# Fitting a nanobody to the helical face of an ArsR-type protein

The site posed a mixed chemical problem. Aromatic and aliphatic side chains, which favor burial, lay beside charged and polar groups, which need hydrogen-bonding partners once water is displaced. The target was an HTH arsR-type domain-containing protein from unclassified Bacillota, possibly a single domain of it, and the binder was a 119-residue nanobody. None of these binders was made or assayed, so all structures and binding effects are computed predictions.

Target sequence: MELEPWEYFAFRLLGNPARFQMLRALKQTPMTSREMAKNLELHLGAVSRDVSNMQDAGLLNIEFYNGCRRYSVNEQSLQILARHILDLCQESGET

Starting nanobody: EVQLVESGGGVVQPGGSLRLSCAASGSIFSIRGMAWYRQAPGKQRELVALIFNEGNPDSADSVKGRFTISRVNAKDTVYLQMNSLRPEDTALYYCYMHEIVDNEILSYWGQGTLVTVSS

Here is the predicted structure of the unmutated complex.
Amino acid sequence: MELEPWEYFAFRLLGNPARFQMLRALKQTPMTSREMAKNLELHLGAVSRDVSNMQDAGLLNIEFYNGCRRYSVNEQSLQILARHILDLCQESGET
Amino acid sequence: EVQLVESGGGVVQPGGSLRLSCAASGSIFSIRGMAWYRQAPGKQRELVALIFNEGNPDSADSVKGRFTISRVNAKDTVYLQMNSLRPEDTALYYCYMHEIVDNEILSYWGQGTLVTVSS
């Protein structure tokens, strides 16, 4: 099954430990880039770049709070990616 | 509505070079991801190269080292520099872009530009 192009972008990003840790953290609570960098003990510049790329791939939602960007996981996008993986497990010819 | 127009295709000898261009026009909010795909006769469309909004390009293994993707965000334009062309690079090359509007992904495709590498 052929992936949509944004799904290629998303899958490529998920294969990185730091970015996956950011997704886990954002699943717990929305955060700013600064909060993520502090909580995960990562360099702010690297976090900001990774968050921008994950937003580009549709993995993150944005909300504005007190003039700052807060990020959260786009669960619908993750469900779409997970469905593709599960579809690989289905066999032709079953009921 | 966003429309993509590719240009720069043509006929070239093996070992030659071409540069493809693709520009977005219409009611653009913010183009985030850009990519080039290609489709050879009788084959599925395949990814050639992609690039995120802030850069960070990547290419398919089959063209790595030969093709380079780049973008100029002020023009909503993506380029593909194709060097050391081979007959197997013959295909219809499609531009892809997407934007995120209100947390939804809106995807756009060009109509394609033909590249023929004749032996």
């Amino acid at each position: 099954m052929e992936l949509e192009p944004w799904e290629y972008f998303a899958f490529r990003l998920l294969g990185n430990p730091a970015r996956f840790q950011m997704l886990r953290a954002l699943k717990q609570t929305p955060m700013t880039s600064r909060e993520m960098a502090k909580n995960l003990e990562l360099h702010l510049g690297a976090v900001s770049r990774d968050v921008s790329n994950m937003q580009d791939a549709g993995l993150l939602n944005i909300e504005f709070y007190n003039g700052c960007r807060r990020y959260s996981v786009n669960e619908q996008s993750l469900q779409i990616l997970a469905r593709h993986i599960l579809d690989l497990c289905q066999e032709s010819g079953e009921t | 509505e966003v429309q993509l127009v590719e240009s720069g295709g043509g006929v070239v000898q093996p070992g030659g070079s071409l540069r493809l261009s693709c520009a977005a026009s219409g009611s653009i909010f913010s183009i985030r991801g850009m990519a080039w795909y290609r489709q050879a006769p009788g084959k599925q469309r395949e990814l050639v190269a992609l690039i995120f909004n802030e850069g960070n390009p990547d290419s398919a293994d089959s063209v790595k080292g030969r093709f380079t993707i780049s973008r100029v965000n002020a023009k909503d334009t993506v380029y593909l520099q194709m060097n050391s062309l081979r007959p197997e690079d013959t295909a219809l090359y499609y531009c892809y872009m997407h934007e995120i509007v209100d947390n939804e992904i809106l995807s756009y495709w060009g109509q394609g530009t033909l590249v023929t590498v004749s032996s």

Numbering is sequential along each chain and follows no antibody scheme. Every replacement was in the binder, and each variant was built from and compared with the incumbent, the best design so far.

## 1. F29S/F52L/N56F/I100R

In the binder's CDR2, F52 lay against target F9, L13 and N53, and N56 grazed target N53. I100 in CDR3 skimmed target Q55, D56 and G58, while F29 in CDR1 had no lasting contact. Predicted affinity rose, and this variant became the incumbent.

L52 met target F9, N53 and D56. F56 covered target R12, L13 and N53, adding a backbone hydrogen bond to R12. R100 hydrogen-bonded to target N61 and the backbones of Q55 and L60, while S29 made no contact. The ring's coverage and arginine's long polar reach may both have helped, though neither was isolated.

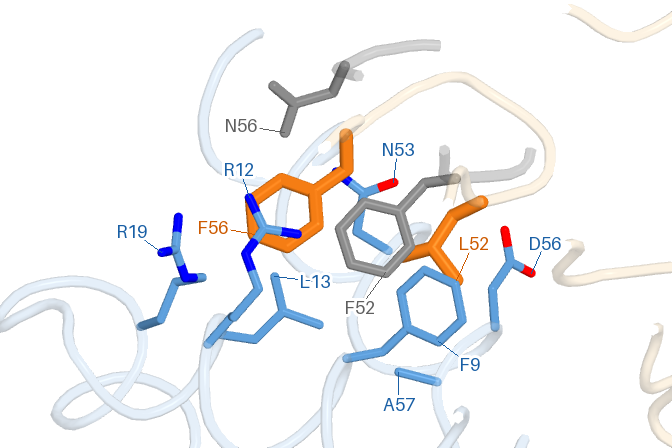
F52L and N56F near target F9, R12, L13 and N53, with old side chains gray, new ones orange and target residues blue. Each close-up shows one of several predicted models, with close polar atoms joined by dashes; only those that persist from model to model count as bonds in the text.

## 2. E54A/I105V

Binder E54 in CDR2 made a backbone hydrogen bond to target R49, and I105 in CDR3 touched target W6 and G58. The pair was predicted to stabilize the complex and was carried forward.

A54 rested on target S52 and made a backbone bond to D56, while V105 kept only W6. Binder L50 and D58 also reached target Y8. Smaller side chains perhaps let the loops settle closer.

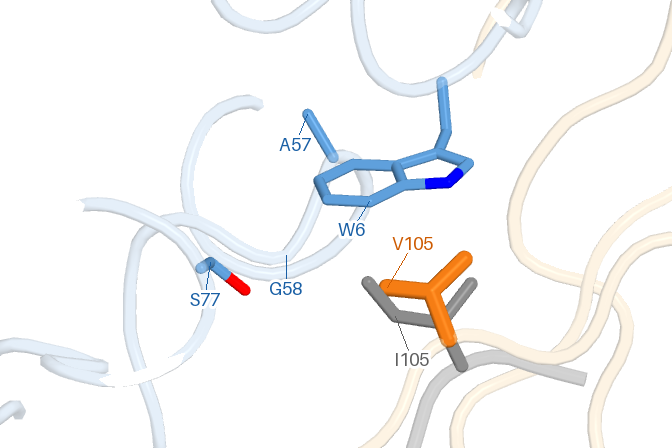
I105V beside target W6 and G58.

## 3. R32L/M34F/I51T/S107E

Binder R32 in CDR1 formed a salt bridge with target D56. M34 and I51 only brushed target F9, as S107 did target E4 and W6. Predicted affinity fell sharply, leaving the incumbent in place.

L32 still touched target D56 but could not pair with its charge, and E107 brought a negative charge close to target E4. F34 and T51 remained marginal. Either electrostatic change could explain the loss.

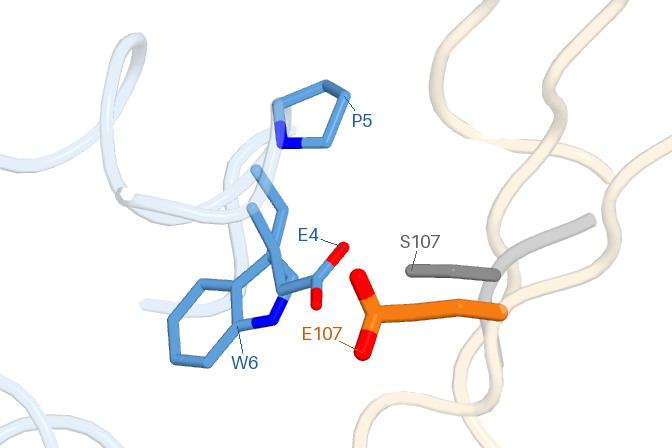
S107E near target E4, P5 and W6.

## 4. L52I/R100S

Binder L52 nestled among target F9, N53, D56 and A57, while R100 bonded to target Q55, L60 and N61. These replacements were predicted to destabilize the complex greatly and were dropped.

I52 retained only target F9, and S100 lost the arginine's hydrogen bonds. Serine was probably too short, and isoleucine, which branches nearer the backbone than leucine, may have fitted poorly.

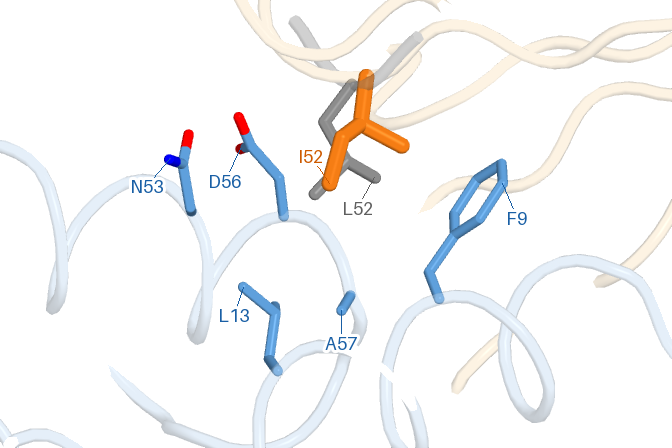
L52I among target F9, N53, D56 and A57.

## 5. L52R/D58F

Binder L52 occupied the hollow by target F9, and D58 in CDR2 formed a salt bridge with target R12 and a hydrogen bond to Y8. Predicted affinity fell steeply, and the incumbent stayed.

No reliable binding geometry emerged, so new contacts could not be read. Putting a charge into a partly nonpolar hollow and removing a salt bridge were both plausible costs.

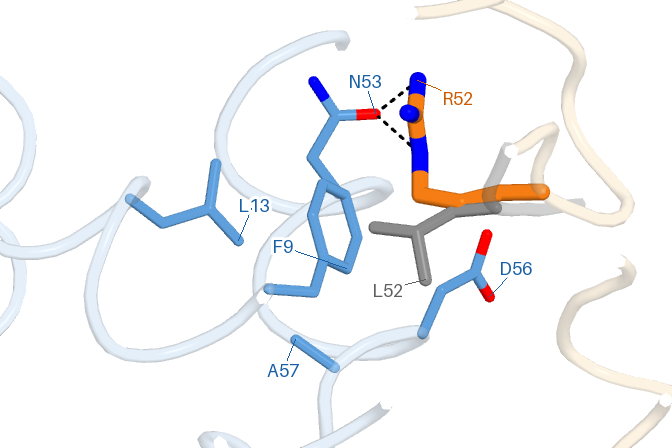
L52R with target F9, L13, N53 and D56.

## 6. D58T/Y96W

Binder D58 paired with target R12 and Y8, while Y96 in CDR3 leaned on target P5. The variant was predicted to destabilize the complex severely and was discarded.

Its placement on the target was uncertain. Threonine could not supply aspartate's charge and tryptophan added bulk, but this comparison could not separate the effects.

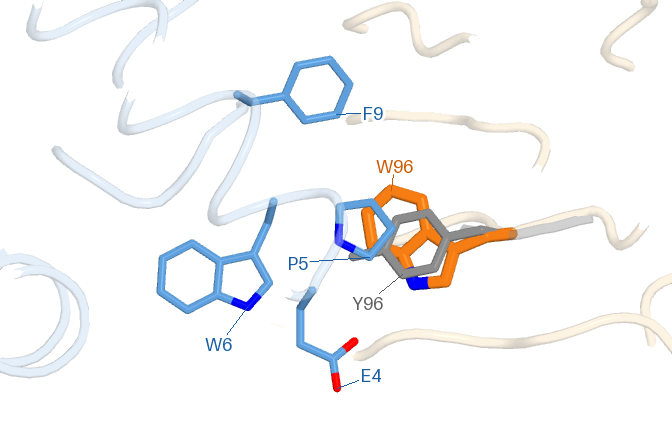
Y96W near target P5, W6 and F9.

## 7. Y96W

Here only binder Y96, the partner of target P5, was replaced. Predicted affinity fell far below the incumbent's, and the replacement was rejected.

Again there was no dependable pose. Tryptophan alone was enough for a large loss, perhaps because its fused rings did not fit beside target P5. The cost of D58T therefore remained unknown.

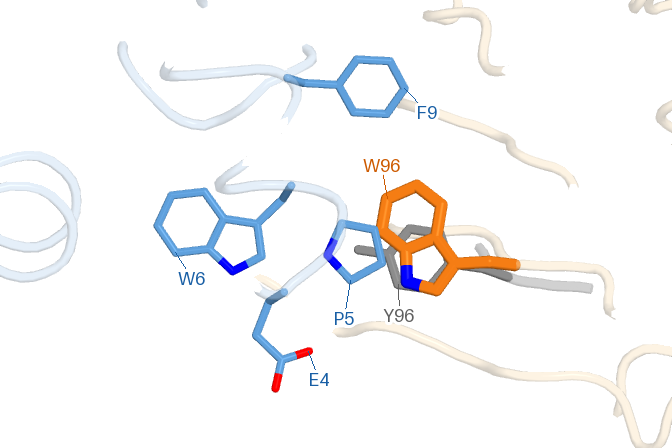
Y96W with target E4, P5, W6 and F9.

## 8. R32Y/M34F/L52F/P57L

Binder R32 paired with target D56, M34 grazed target F9, and L52 filled the adjacent hollow. P57 in CDR2 made a backbone bond to target R12. A large destabilization was predicted, so none was kept.

Y32 touched target Q55 and D56 without a salt bridge, and F34 and L57 had no persistent contacts. F52 now met target P5, W6, F9 and D56, while binder D58 lost its packing against target R12. The interface appeared to have shifted, possibly to accommodate the extra bulk.

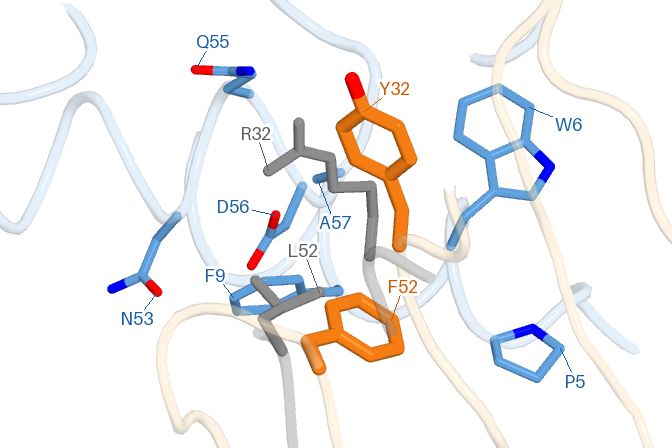
L52F and R32Y near target W6, F9, Q55 and D56.

## 9. I51V/H98F

Binder I51 had marginal contact with target F9. H98 in CDR3 lay against target W6 and F9 and hydrogen-bonded to the backbone of D56. Predicted affinity fell, and the incumbent held.

V51 stayed marginal. F98 touched target P5 and W6 but could not make the hydrogen bond, and binder R100 lost its bonds to the target backbone. Histidine probably suited this spot by combining a flat ring with polar nitrogens.

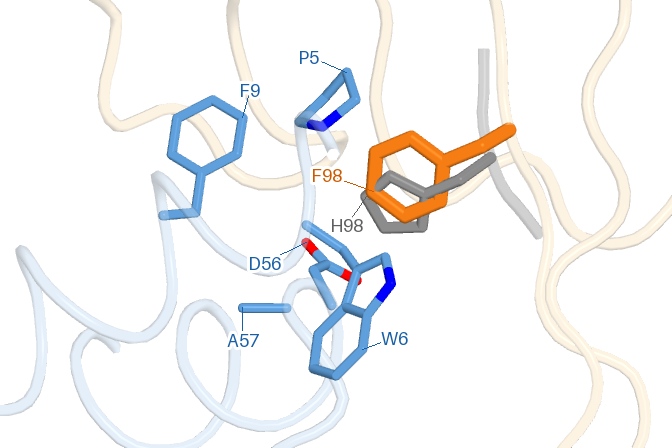
H98F among target P5, W6, F9 and D56.

## 10. L52V/P57R

Binder L52 touched target F9, N53, D56 and A57, and P57 made its backbone bond to target R12. The pair was predicted to destabilize the complex and was set aside.

V52 kept only target F9 and D56, and R57 found no stable partner. Valine may have underfilled the hollow, although the lost backbone bond could also have mattered.

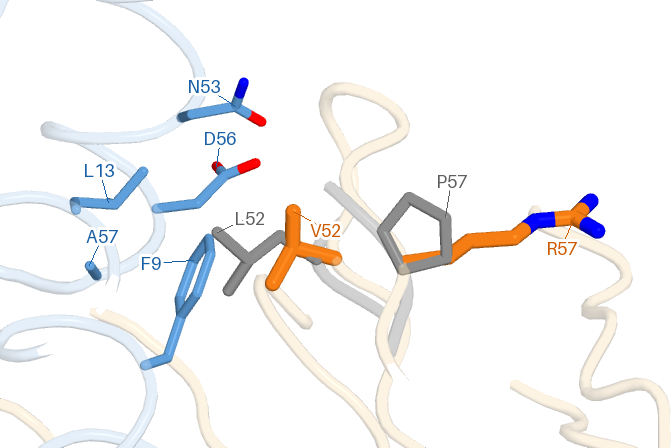
L52V beside target F9, N53 and D56.

## 11. L52F/A54D/F56N/R100I

Binder L52 sat by target F9, A54 by target S52, and F56 over target R12, L13 and N53. R100 bonded to target Q55, L60 and N61. With positions 52, 56 and 100 back at their starting residues, predicted affinity fell heavily, and the incumbent remained.

F52 touched only target F9, N56 lost contact, and D54 and I100 merely skimmed the surface. This fitted the interpretation of variant 1, though the added aspartate confounded the comparison.

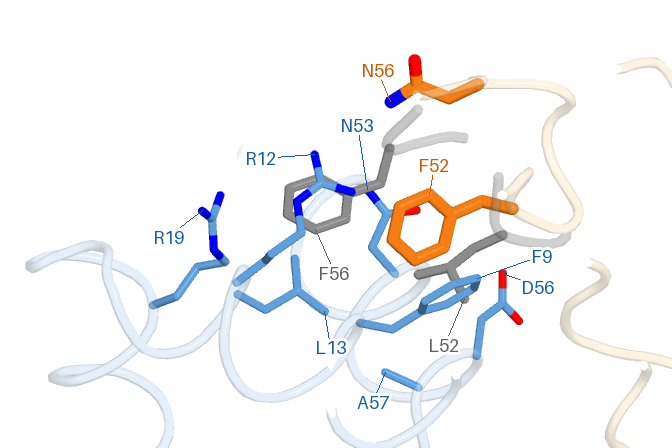
L52F and F56N near target F9, R12, L13 and N53.

## 12. L50F/D102G

Binder L50 in CDR2 rested against target Y8 and F9, while D102 in CDR3 had no regular partner. The variant was predicted to stabilize the complex and took over as incumbent.

F50 met the same aromatic residues, G102 brushed target N61, and binder Y96 gained target F9. However, binder L52 lost target F9, and the P57 and D58 hydrogen bonds disappeared. Better ring packing or a more flexible CDR3 may have outweighed those losses.

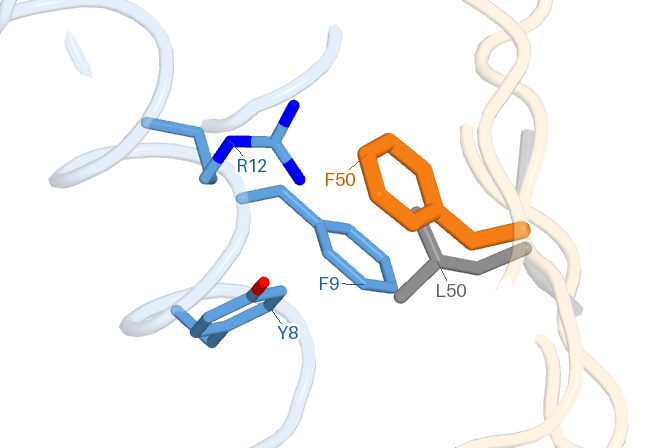
L50F beside target Y8, F9 and R12.

## 13. P57K

Binder P57 no longer made any consistent contact with the target. Predicted affinity rose with lysine there, and the replacement was retained.

K57 made no lasting contact either, but binder L52 regained target F9, and A54 and the G55 backbone engaged target N53. The benefit seemed indirect, perhaps from freeing CDR2 of proline's constraint. Leucine and arginine here had accompanied predicted losses, but always alongside replacements at position 52.

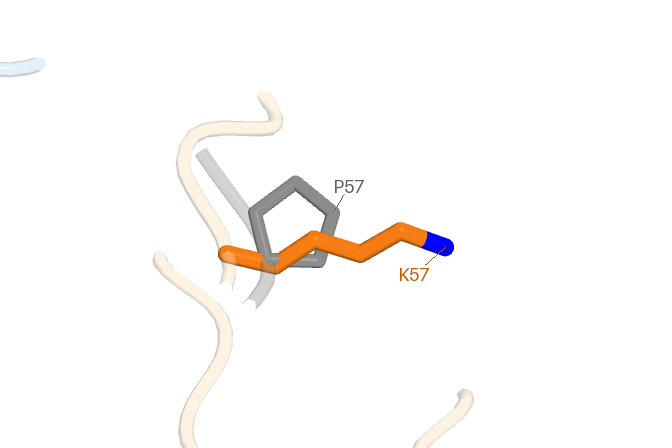
P57K, with no target residue near enough to be drawn.

## 14. R32S/G55N/F56Y/Y96I

Binder R32 paired with target D56, G55 and F56 made backbone bonds to target N53, and Y96 touched target P5 and F9. This set was predicted to destabilize the complex strongly and was not adopted.

The nanobody could not be placed with confidence. Losing the salt bridge or the ring at position 96 might have been responsible, but no replacement could be singled out.

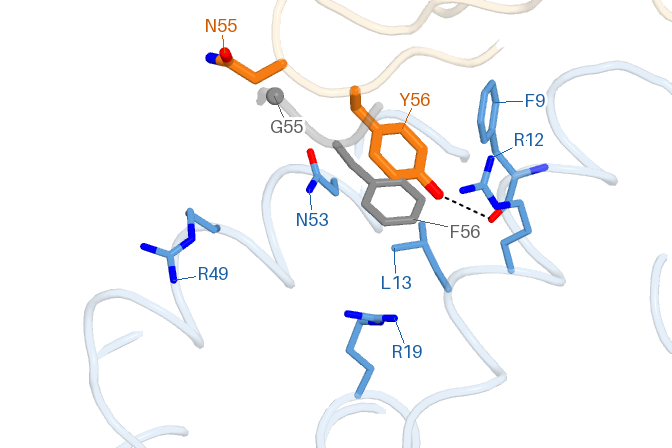
F56Y and G55N near target R12, L13, R49 and N53.

## 15. A35F/S107G

Binder A35 in CDR1 lay at the fringe of target F9, and S107 in CDR3 at the fringe of target E4 and W6. Predicted affinity fell substantially, so the incumbent was kept.

F35 reached target P5 and G107 lost contact, while binder L47 and F50 came away from target Y8. The new ring may have acted as a wedge, gaining one contact at its neighbors' expense.

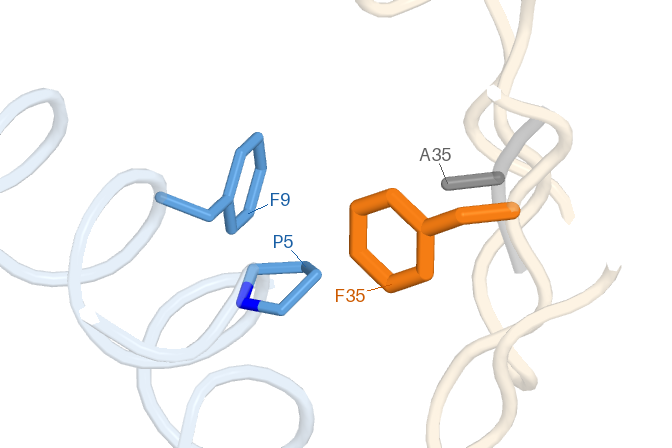
A35F near target P5 and F9.

## 16. A54E/D58E/R100I/V105I

Binder A54 touched target R49, S52, N53 and D56, and D58 paired with target R12. R100 bonded to target Q55, L60 and N61, and V105 touched target W6. The prediction was a much less stable complex, and the variant was dropped.

E58 preserved the salt bridge and I105 added target G58. But E54 lost target R49 and N53, and I100 touched only target D56. The missing arginine hydrogen bonds were a likely contributor.

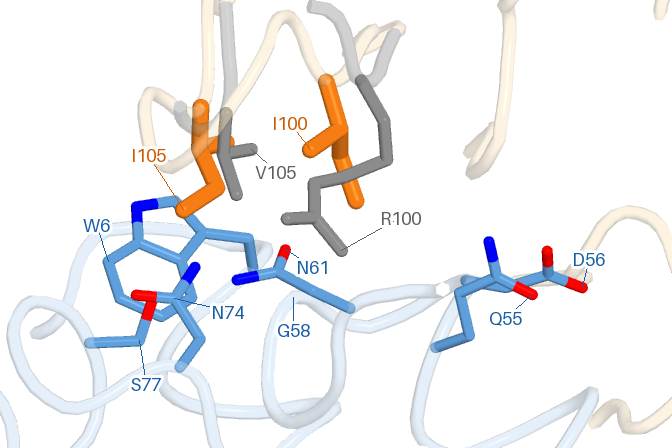
R100I and V105I near target W6, D56, G58 and N61.

## 17. L52Y/A54M/Y96P/S107V

Binder L52 and A54 both met target N53 and D56, Y96 lay against target P5 and F9, and S107 grazed target E4 and W6. Predicted affinity fell by a wide margin, and the incumbent stood.

No trustworthy pose was found. Crowding in CDR2 or a backbone distorted by proline could have been the cause.

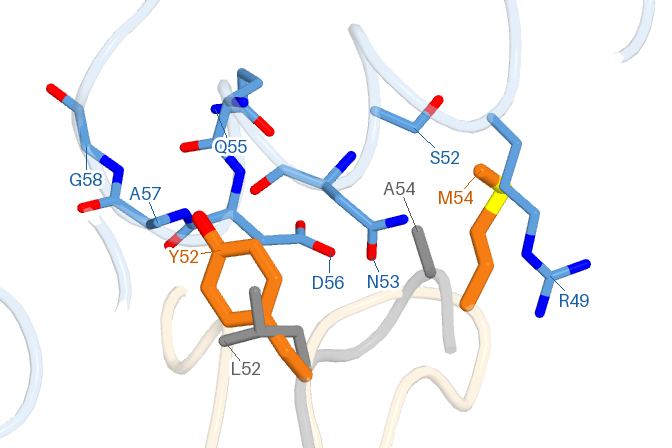
L52Y and A54M, laid onto the earlier design's pose, near target S52, N53 and D56.

## 18. A54R/G55H/R100K/E104R

Binder A54 and G55 hugged target N53, R100 bonded to target Q55, L60 and N61, and E104 in CDR3 hydrogen-bonded to target Q76. Together the replacements were predicted to destabilize the complex markedly and were rejected.

R54 lost contact, H55 touched target R49, and R104 only skimmed target Q76. K100 kept the bond to target N61 alone, suggesting that positive charge could not substitute for arginine's branched array of donors.

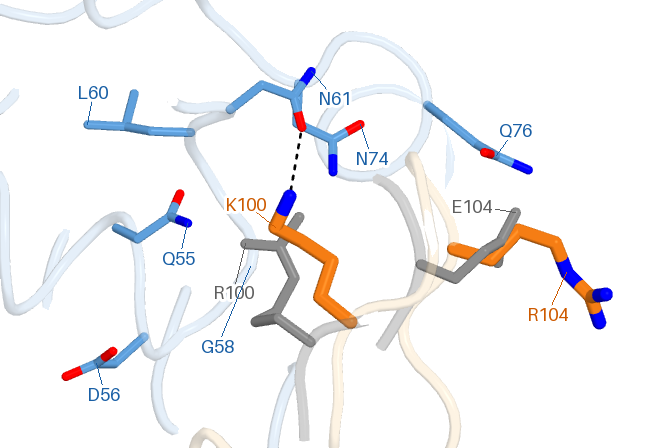
R100K and E104R near target Q55, L60, N61 and Q76.

## 19. L52G

Binder L52 bridged target F9, N53 and D56. Removing its side chain made predicted affinity fall sharply, and leucine was kept.

G52 scarcely reached target D56. Binder A54 and G55 lost target N53, and F50 lost target Y8. This isolated replacement suggested that leucine both filled the hollow and supported the surrounding loop.

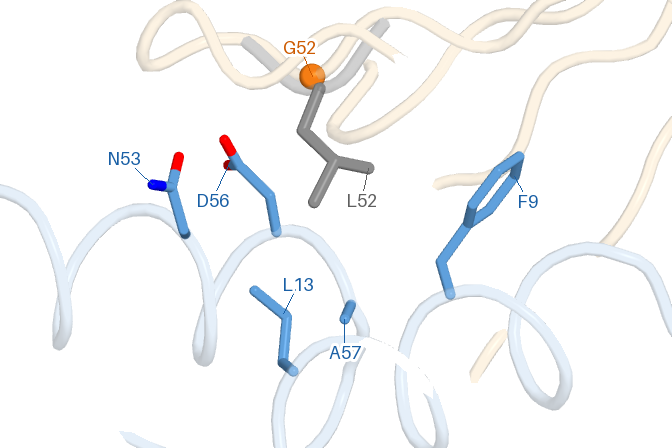
L52G with target F9, N53 and D56.

## The final design and what the target favored

Variant 13 was the best overall, carrying F29S/L50F/F52L/E54A/N56F/P57K/I100R/D102G/I105V. Its predicted affinity was far above the starting design's, and its interface was modelled with confidence.

Final nanobody: EVQLVESGGGVVQPGGSLRLSCAASGSISSIRGMAWYRQAPGKQRELVAFILNAGFKDSADSVKGRFTISRVNAKDTVYLQMNSLRPEDTALYYCYMHERVGNEVLSYWGQGTLVTVSS

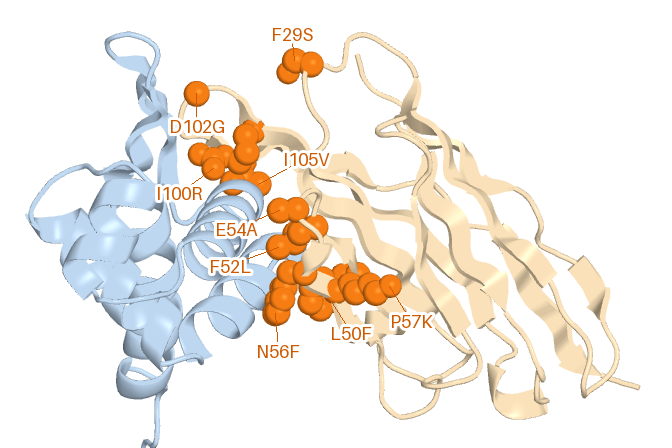
The whole final complex, with the target pale blue, the binder pale orange and side chains that differ from the start as orange spheres.

The predictions favored a closely fitted nonpolar core. Binder Y37, Y96 and W109 met target P5, F50 covered target Y8 and F9, and F56 covered target R12 and L13. Between target F9 and D56, leucine was the preferred residue at binder position 52. Small residues at binder positions 54 and 55 appeared to let the backbone bond to the helix around target N53, helped indirectly by K57.

Around that core, the predictions favored specific polar partners: binder R32 for target D56, an acid at position 58 for target R12, H98 for the target D56 backbone, and R100 for target N61 and the nearby backbone.

They argued against tryptophan at binder position 96 and glycine at 52, each tested alone. With less certainty, because other replacements came along, they disfavored bulk at 35, 54 or 55, an acid at 107 near target E4, and the loss of either salt bridge or of R100.